The binder covers the N-terminal strand of a Mur ligase C-terminal domain-containing protein from Curtobacterium, along with the loop that follows it and the helices on either side. The design is an 82-residue minibinder. Nothing here has been measured: every structure and every effect on binding is a model's prediction.

Target: MIILDAAHNPHGARSLASTLADLAQGHVVIAVLGVLADEDAAGIVNALSTAVDHFIITASHPDRAVPPAKLANLVSEVVGKDRVTVAPDTSDALTQARRQLEQASSRNDGLIVVTGSITLIGEALDILDPAARLSTNDGS

Starting binder: SREEILLRPNGAGYPPPPYSGEPWVVFMLGKEAVFIPPNASPEEVEKIVKKASDVAAKELEKRGFEVIKQPDNSLKIIVPEQ

Predicted complex (target, then binder):
Amino acid sequence: MIILDAAHNPHGARSLASTLADLAQGHVVIAVLGVLADEDAAGIVNALSTAVDHFIITASHPDRAVPPAKLANLVSEVVGKDRVTVAPDTSDALTQARRQLEQASSRNDGLIVVTGSITLIGEALDILDPAARLSTNDGS
Amino acid sequence: SREEILLRPNGAGYPPPPYSGEPWVVFMLGKEAVFIPPNASPEEVEKIVKKASDVAAKELEKRGFEVIKQPDNSLKIIVPEQ
């Protein structure tokens, strides 16, 4: 299952963490995270940290996003370096997340959550939707 | 094999933070954002979130998805098999 939730403040991140705890049922949770520079990145990460096993850091909007290397350092201080990786974009982040789930469980029972910014959700939806690309082609 | 995507509105079922001075964005469809005013009542928040969820559901159905609205205004999106 893939969960899309912007969770771009600590209130939204706490709500998401509660849902992840309920849905995961002890299975692996991998987060694709990108945060805008004006947001409370530390508050978001602290709220998610107990519900997420691994963070894949990326950015969807380079003009306003926290640079991935900088965000990865912040997240590493909260959860440890072994739970943090960086991806150059949302597509590579989702590919990495799927690979990590396959390596963690032969049953594919884990969760992928895309979170931290609204623009990241829009990109993820377009990537996760092969049928939307087919529907778009029908419109031509 | 049956891809299930759960699209949640930001902070579903949770009131927005007290007046931070910044707009609270619920969904992004393309480049269009939906905002919740920082002083919105819980009833105004619910109305805005429900409307945004309904708009997102219509856009996804137009693309050929099966969309199941959830009680918390989340959208369960099921990719149809062809």

At the outset, the binder's first strand pairs with the target's, with backbone hydrogen bonds from binder E4, L6 and R8 to target I2 and L4. Its second strand rests on target I118, and binder E3 and R63 form salt bridges with target R98 and D126. Edits always name binder residues, and each step is compared with the baseline, the best design up to that point.

## Step 1: positions 4, 5 and 7

The edits are E4->Y, I5->L and L7->I. Binder E4 pairs with target I2, while I5 and L7 lie against target L4, with I5 also reaching target L128. Relative to the baseline, the predicted interaction is weaker, so the start is kept. No reliable pose emerges. Two of the swaps are conservative, so shape may matter here, though the tyrosine could equally be responsible.

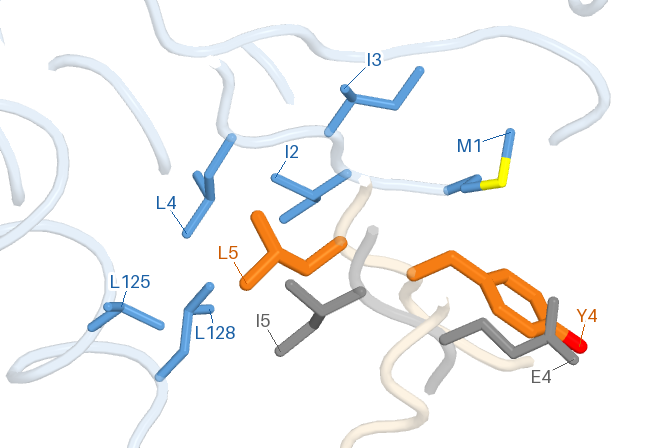
I5->L and E4->Y near target I2, L4 and L128, with old side chains gray, new ones orange and target residues blue. The close-ups each come from a single predicted structure, whose polar contacts are dashed; the discussion ignores those that don't recur across predictions.

## Step 2: positions 4, 5 and 14

Next come E4->Q, I5->T and Y14->K, changing two of those strand residues and a loop tyrosine that rests on target H11. The variant shows much poorer predicted binding and is dropped. Its placement is uncertain. Threonine is smaller and more polar than isoleucine, and probably suits the two target leucines less well.

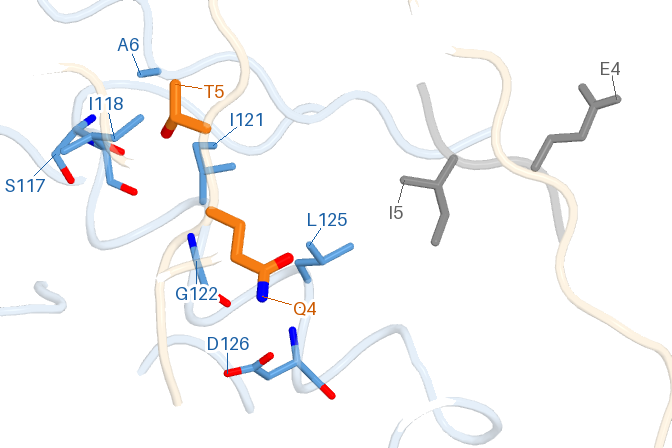
I5->T and E4->Q, with the variant laid onto the earlier pose, near target I118, I121 and L125.

## Step 3: positions 6, 8 and 12

This step makes L6->V, R8->A and A12->R. Binder L6 pairs with target I2 and L4 and leans on target I3. R8 forms a salt bridge with target D5 and hydrogen bonds with S15 and T19, and A12's backbone also bonds to target S15. The binder bearing these edits is predicted to engage far less tightly, and the baseline stands. There is no trustworthy pose, but alanine cannot replace arginine's polar contacts, which is one likely cost.

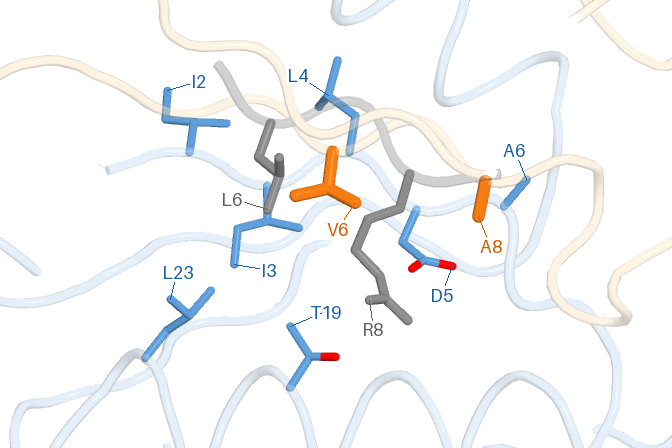
R8->A and L6->V near target I3, L4, D5 and T19.

## Step 4: positions 9, 27 and 28

Here the edits are P9->I, F27->L and M28->E. Binder P9 grazes target D5, F27 grazes target I118, and M28 packs against that same isoleucine. On a first look the trio seems to help predicted binding, and it becomes the baseline. I9 makes no lasting contact, L27 and E28 only brush the target, and binder W24 gains packing on target N9. Removing proline may relax the backbone just past the paired strand, but no edit can be credited alone.

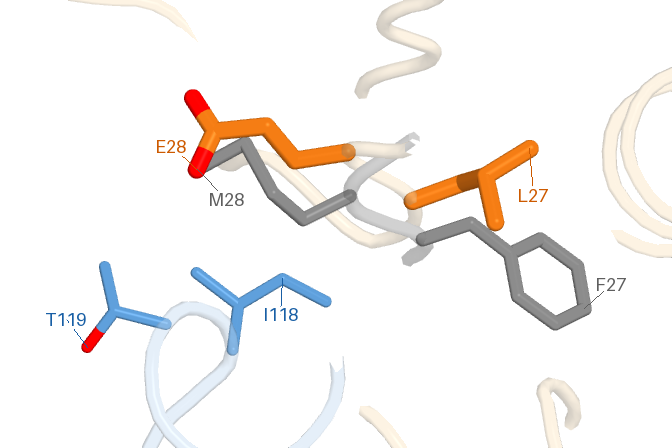
M28->E and F27->L beside target I118 and T119.

## Step 5: positions 22, 24 and 70

Of E22->K, W24->Y and Q70->N, only the second alters a contact residue: binder W24 lies on target H8 and N9. Carrying all three, the binder is improved in predicted binding, and they are kept. Y24 retains target H8 alone, while binder N10 picks up target G12. The smaller ring may fit this loop more comfortably, although the contacts give no clear explanation.

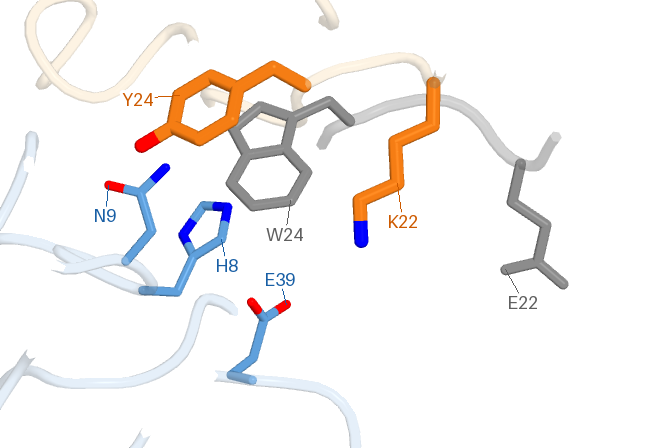
W24->Y and E22->K near target H8, N9 and E39.

## Step 6: positions 34, 55 and 69

V34->I, V55->L and K69->P all replace residues with no steady contact with the target. When they are introduced, predicted binding declines, so they are set aside. Binder L29 loses target L125, while binder V79 and P80 gain target R133 and P130. The effect is presumably indirect, perhaps because proline disturbs the binder's fourth strand.

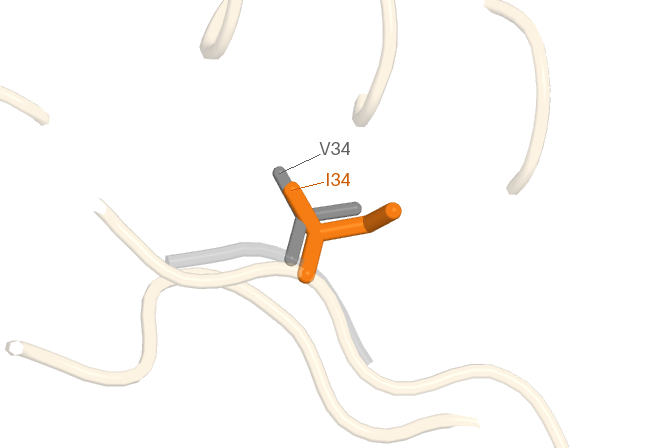
V34->I, with no target residue close enough to draw.

## Step 7: positions 2, 34 and 35

V34->I returns with R2->P and F35->A, again at positions that have no regular target partner. Relative to the baseline, the predicted interaction is stronger, and all three are carried forward. The new residues make no steady contact either, and binder N10 and V25 lose contacts with target G12 and H8, so the interface does not explain the gain. Having appeared in both a loss and a gain, V34->I evidently does not decide the outcome alone.

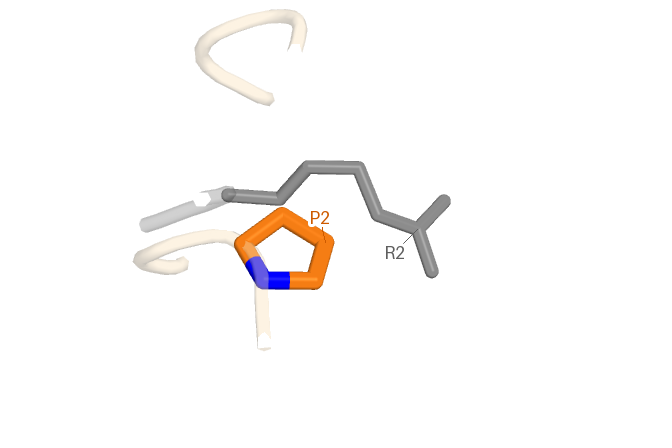
R2->P, with no target residue within drawing range.

## Step 8: positions 12, 24 and 28

The edits are A12->Q, Y24->W and E28->S. Binder A12 skims target H11, G12 and S15, Y24 rests on target H8, and E28 now packs on target I118. This variant shows poorer predicted binding and is not kept. Tryptophan regains target N9, but S28 only brushes target I118 and G122, and Q12 only target S15. Serine may be too short to cover the isoleucine, as glutamate's methylenes can.

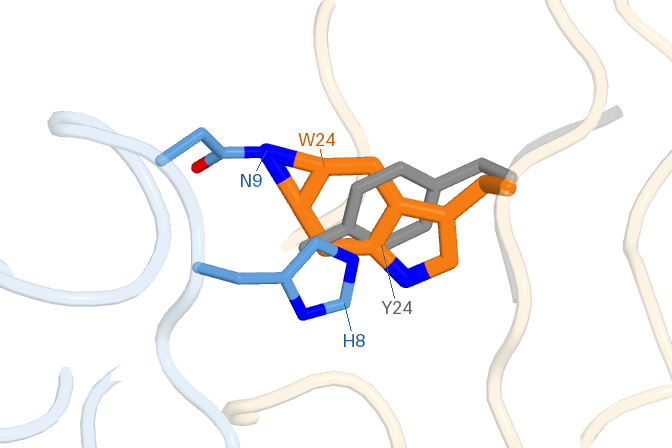
Y24->W beside target H8 and N9.

## Step 9: positions 3, 65 and 82

Now we have E3->D, F65->V and Q82->E. Binder E3 meets target I2 and R98, F65 spreads over target L128, D129 and P130, and Q82 grazes target L134. The variant is predicted to engage less tightly than the baseline, which stays. D3 keeps both contacts and E82 brushes target R133, but V65 barely reaches target D129, and binder L60 loses target L125. The missing aromatic surface is the likeliest cause.

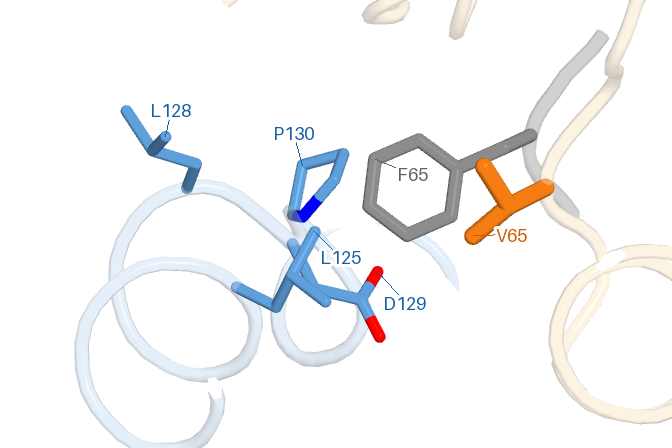
F65->V near target L125, L128, D129 and P130.

## Step 10: positions 8, 60 and 63

R8->N, L60->V and R63->L alter three contact residues. Binder R8 holds target D5 and T19, L60 sits on target L125, and R63 forms a salt bridge with target D126 and packs on D129. At first pass they seem to hurt predicted binding badly, and are discarded. No dependable pose results. Two positive charges facing target aspartates disappear together, which could account for much of the loss.

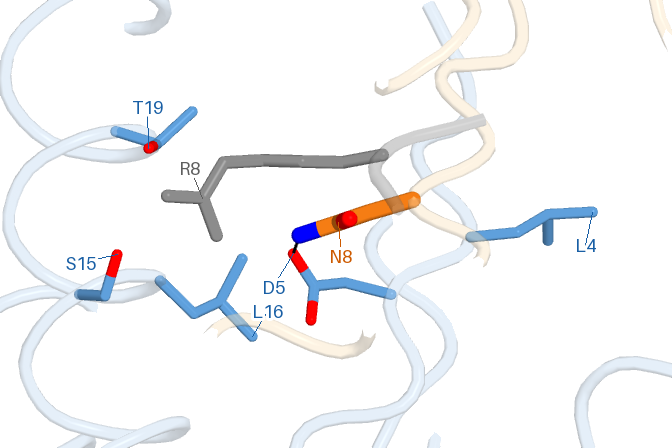
R8->N near target L4, D5, S15 and T19.

## Step 11: positions 63, 79 and 80

R63->L, at the salt bridge to target D126, is now combined with V79->T and P80->A. Binder V79 and P80 both graze target P130, and V79 also target L128. Carrying these, the binder is severely impaired in predicted binding, and the baseline is unchanged. The pose is again unresolved, this time with binder R8 intact. That strengthens the suspicion that leucine is a poor neighbor for target D126 and D129.

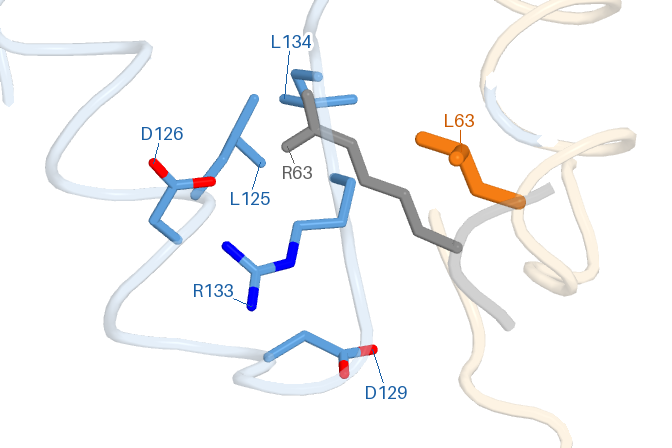
R63->L near target D126, D129 and R133.

## Step 12: positions 7, 10 and 12

The edits are L7->F, N10->S and A12->P. Binder L7 packs on target L4, N10 brushes target D5, and A12 skims the helix beginning at target H11. With these introduced, predicted binding declines sharply, and none is kept. F7 reaches further, adding target I121 and L125, but S10 and P12 lose touch and binder G13 loses its backbone bond to target N9. Proline may distort the loop, or the larger ring may shift the strand.

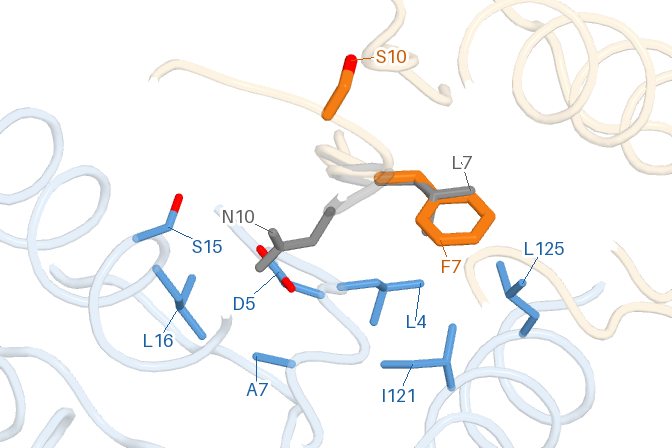
L7->F and N10->S near target L4, D5, I121 and L125.

## Step 13: positions 4, 5 and 6

E4->H, I5->T and L6->K replace consecutive binder residues that pair with target I2 and L4 and pack on target M1, L4 and L128. The predicted interaction is much weaker than the baseline's, so the edits are dropped. The binder adopts a different pose, with none of the three in steady contact. Polar side chains at 5 and 6 probably remove the hydrophobic support for strand pairing.

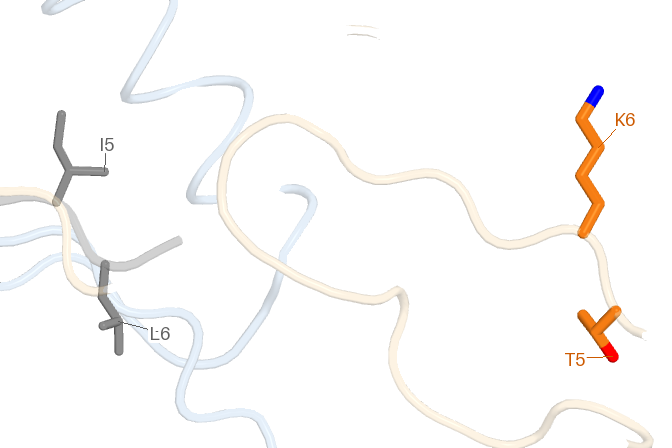
L6->K and I5->T, with the old binder laid onto the new pose and no target residue close enough to draw.

## Step 14: positions 4, 6 and 26

E4->Y and L6->D change the binder residues paired with target I2 and L4, and V26->P changes one that grazes target I118. The variant shows far poorer predicted binding and is passed over. The pose shifts, and all three positions lose the target. Aspartate is a poor strand former and proline lacks an amide hydrogen, so both binder strands may suffer.

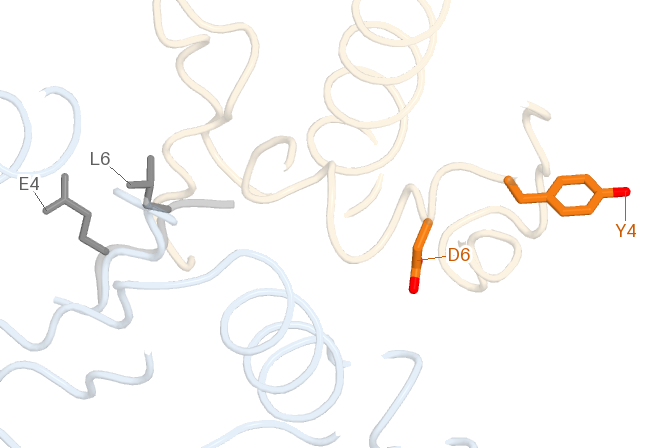
L6->D and E4->Y, with the old binder laid onto the new pose and no target residue near enough to show.

## Step 15: positions 6, 65 and 77

This step tries L6->A, F65->V and I77->V. Binder L6 packs on target M1, F65 covers target L128 to P130, and I77 grazes target L125. The resulting binder is predicted to engage much less tightly, and the baseline remains. It has no convincing pose. F65->V accompanied a milder loss in step 9, so trimming L6 is a plausible source of the extra damage.

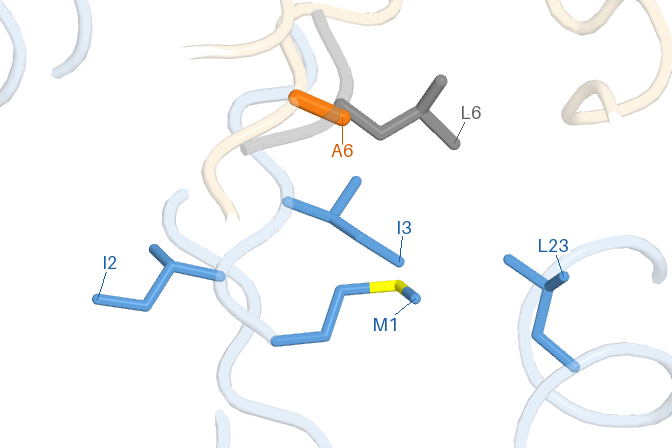
L6->A near target M1, I2, I3 and L23.

## Step 16: positions 3, 4 and 6

The edits are E3->W, E4->A and L6->F. Binder E3 supplies the salt bridge to target R98, and E4 and L6 pair with the target strand. They appear to hurt predicted binding greatly and are left behind. The binder cannot be placed with confidence. Tryptophan gives up the negative charge, and phenylalanine may fit poorly where leucine sat.

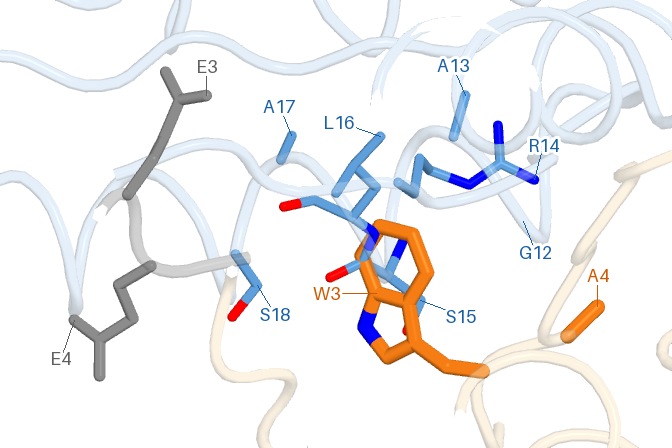
E3->W and E4->A, with the variant laid onto the earlier pose, near target G12, R14 and S15.

## Step 17: positions 8, 24 and 27

R8->E, Y24->F and L27->V change the binder's partners for target D5, H8 and I118, respectively, the last only a glancing contact. Carrying them, the binder is greatly impaired in predicted binding, so the baseline holds. No pose is well supported. Glutamate would face target D5 with a like charge, a likelier problem than either conservative swap.

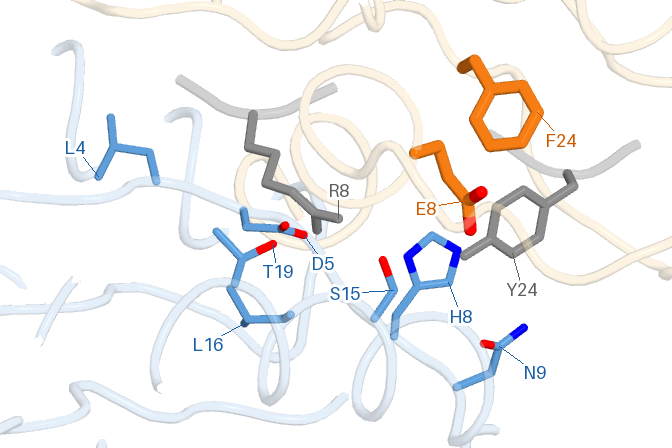
R8->E and Y24->F, with the variant laid onto the earlier pose, near target D5, H8 and T19.

## Step 18: positions 12, 63 and 79

Here the edits are A12->S, R63->S and V79->L. Binder A12 skims target H11, R63 bridges to target D126, and V79 brushes target L128 and P130. When they are introduced, predicted binding declines, and they are not retained. S12 makes a backbone bond to target H11, L79 packs on target L128, and binder K22 finds target D38. However, S63 forms no salt bridge and binder L29 loses target L125, which apparently outweighs those gains.

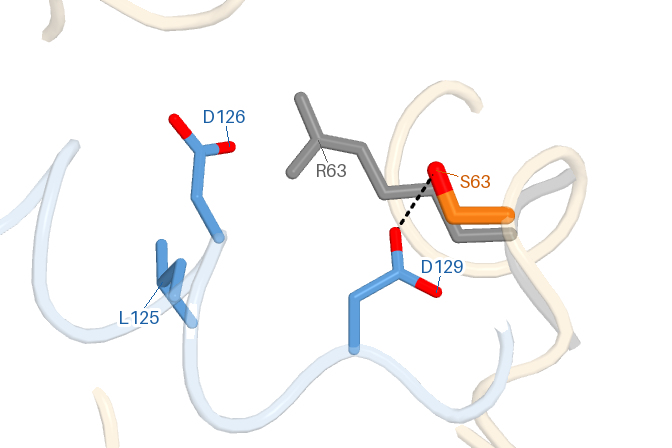
R63->S near target L125, D126 and D129.

## Step 19: positions 4, 6 and 8

E4->Y, L6->F and R8->L replace all three binder residues whose backbones bond to target I2 and L4. Relative to the baseline, the predicted interaction is far weaker, and the edits are rejected. No credible pose is found. Leucine cannot reproduce arginine's bonds to target D5 and T19, and added hydrophobic bulk does not seem to compensate.

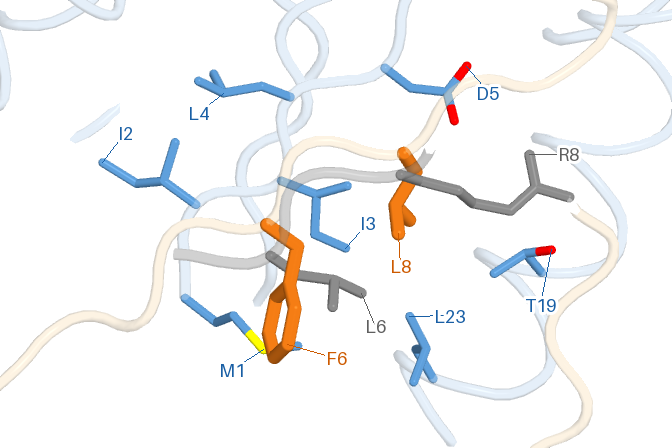
R8->L and L6->F near target M1, I3, D5 and T19.

## What this target wants

The best design is the one from step 7, with a confident modelled interface and much better predicted binding than the start. It carries R2->P, P9->I, E22->K, W24->Y, F27->L, M28->E, V34->I, F35->A and Q70->N.

Final binder: SPEEILLRINGAGYPPPPYSGKPYVVLELGKEAIAIPPNASPEEVEKIVKKASDVAAKELEKRGFEVIKNPDNSLKIIVPEQ

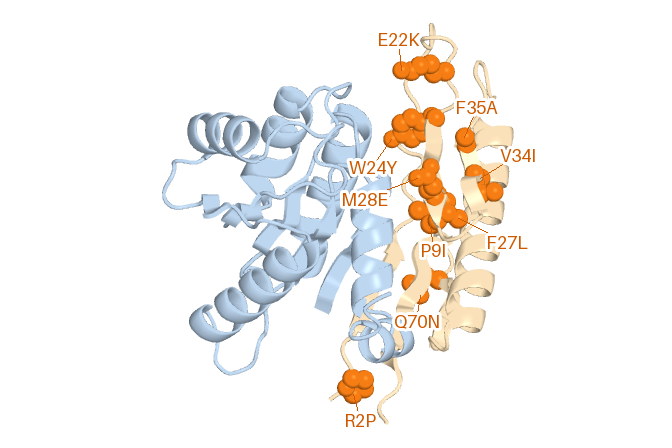
The final complex, with the target pale blue, the binder pale orange and side chains that differ from the start as orange spheres.

The predictions favor a binder strand paired with target I2 and L4, with hydrophobic I5, L6 and L7 alongside and a long, positive R8 reaching target D5 and T19. Every variant that changed positions 4 to 8 lost ground, and those changing 6 or 8 lost heavily, though edits always came in groups.

Around that strand, they favor an acid at binder position 3 for target R98, arginine at 63 for target D126, and a broad aromatic at 65 over target L128 to P130. Binder Y24 covers target H8, V25 and E28 cover target I118, and L29 and L60 supply hydrophobic packing on target L125.

They disfavor polar residues at binder positions 5 and 6, shrinking or enlarging L6, removing the charge at 8 or 63, and probably replacing A12. Extra contacts alone are no guarantee: the predicted gains come from edits at the rim or away from the interface, with the paired strand and salt bridges left intact.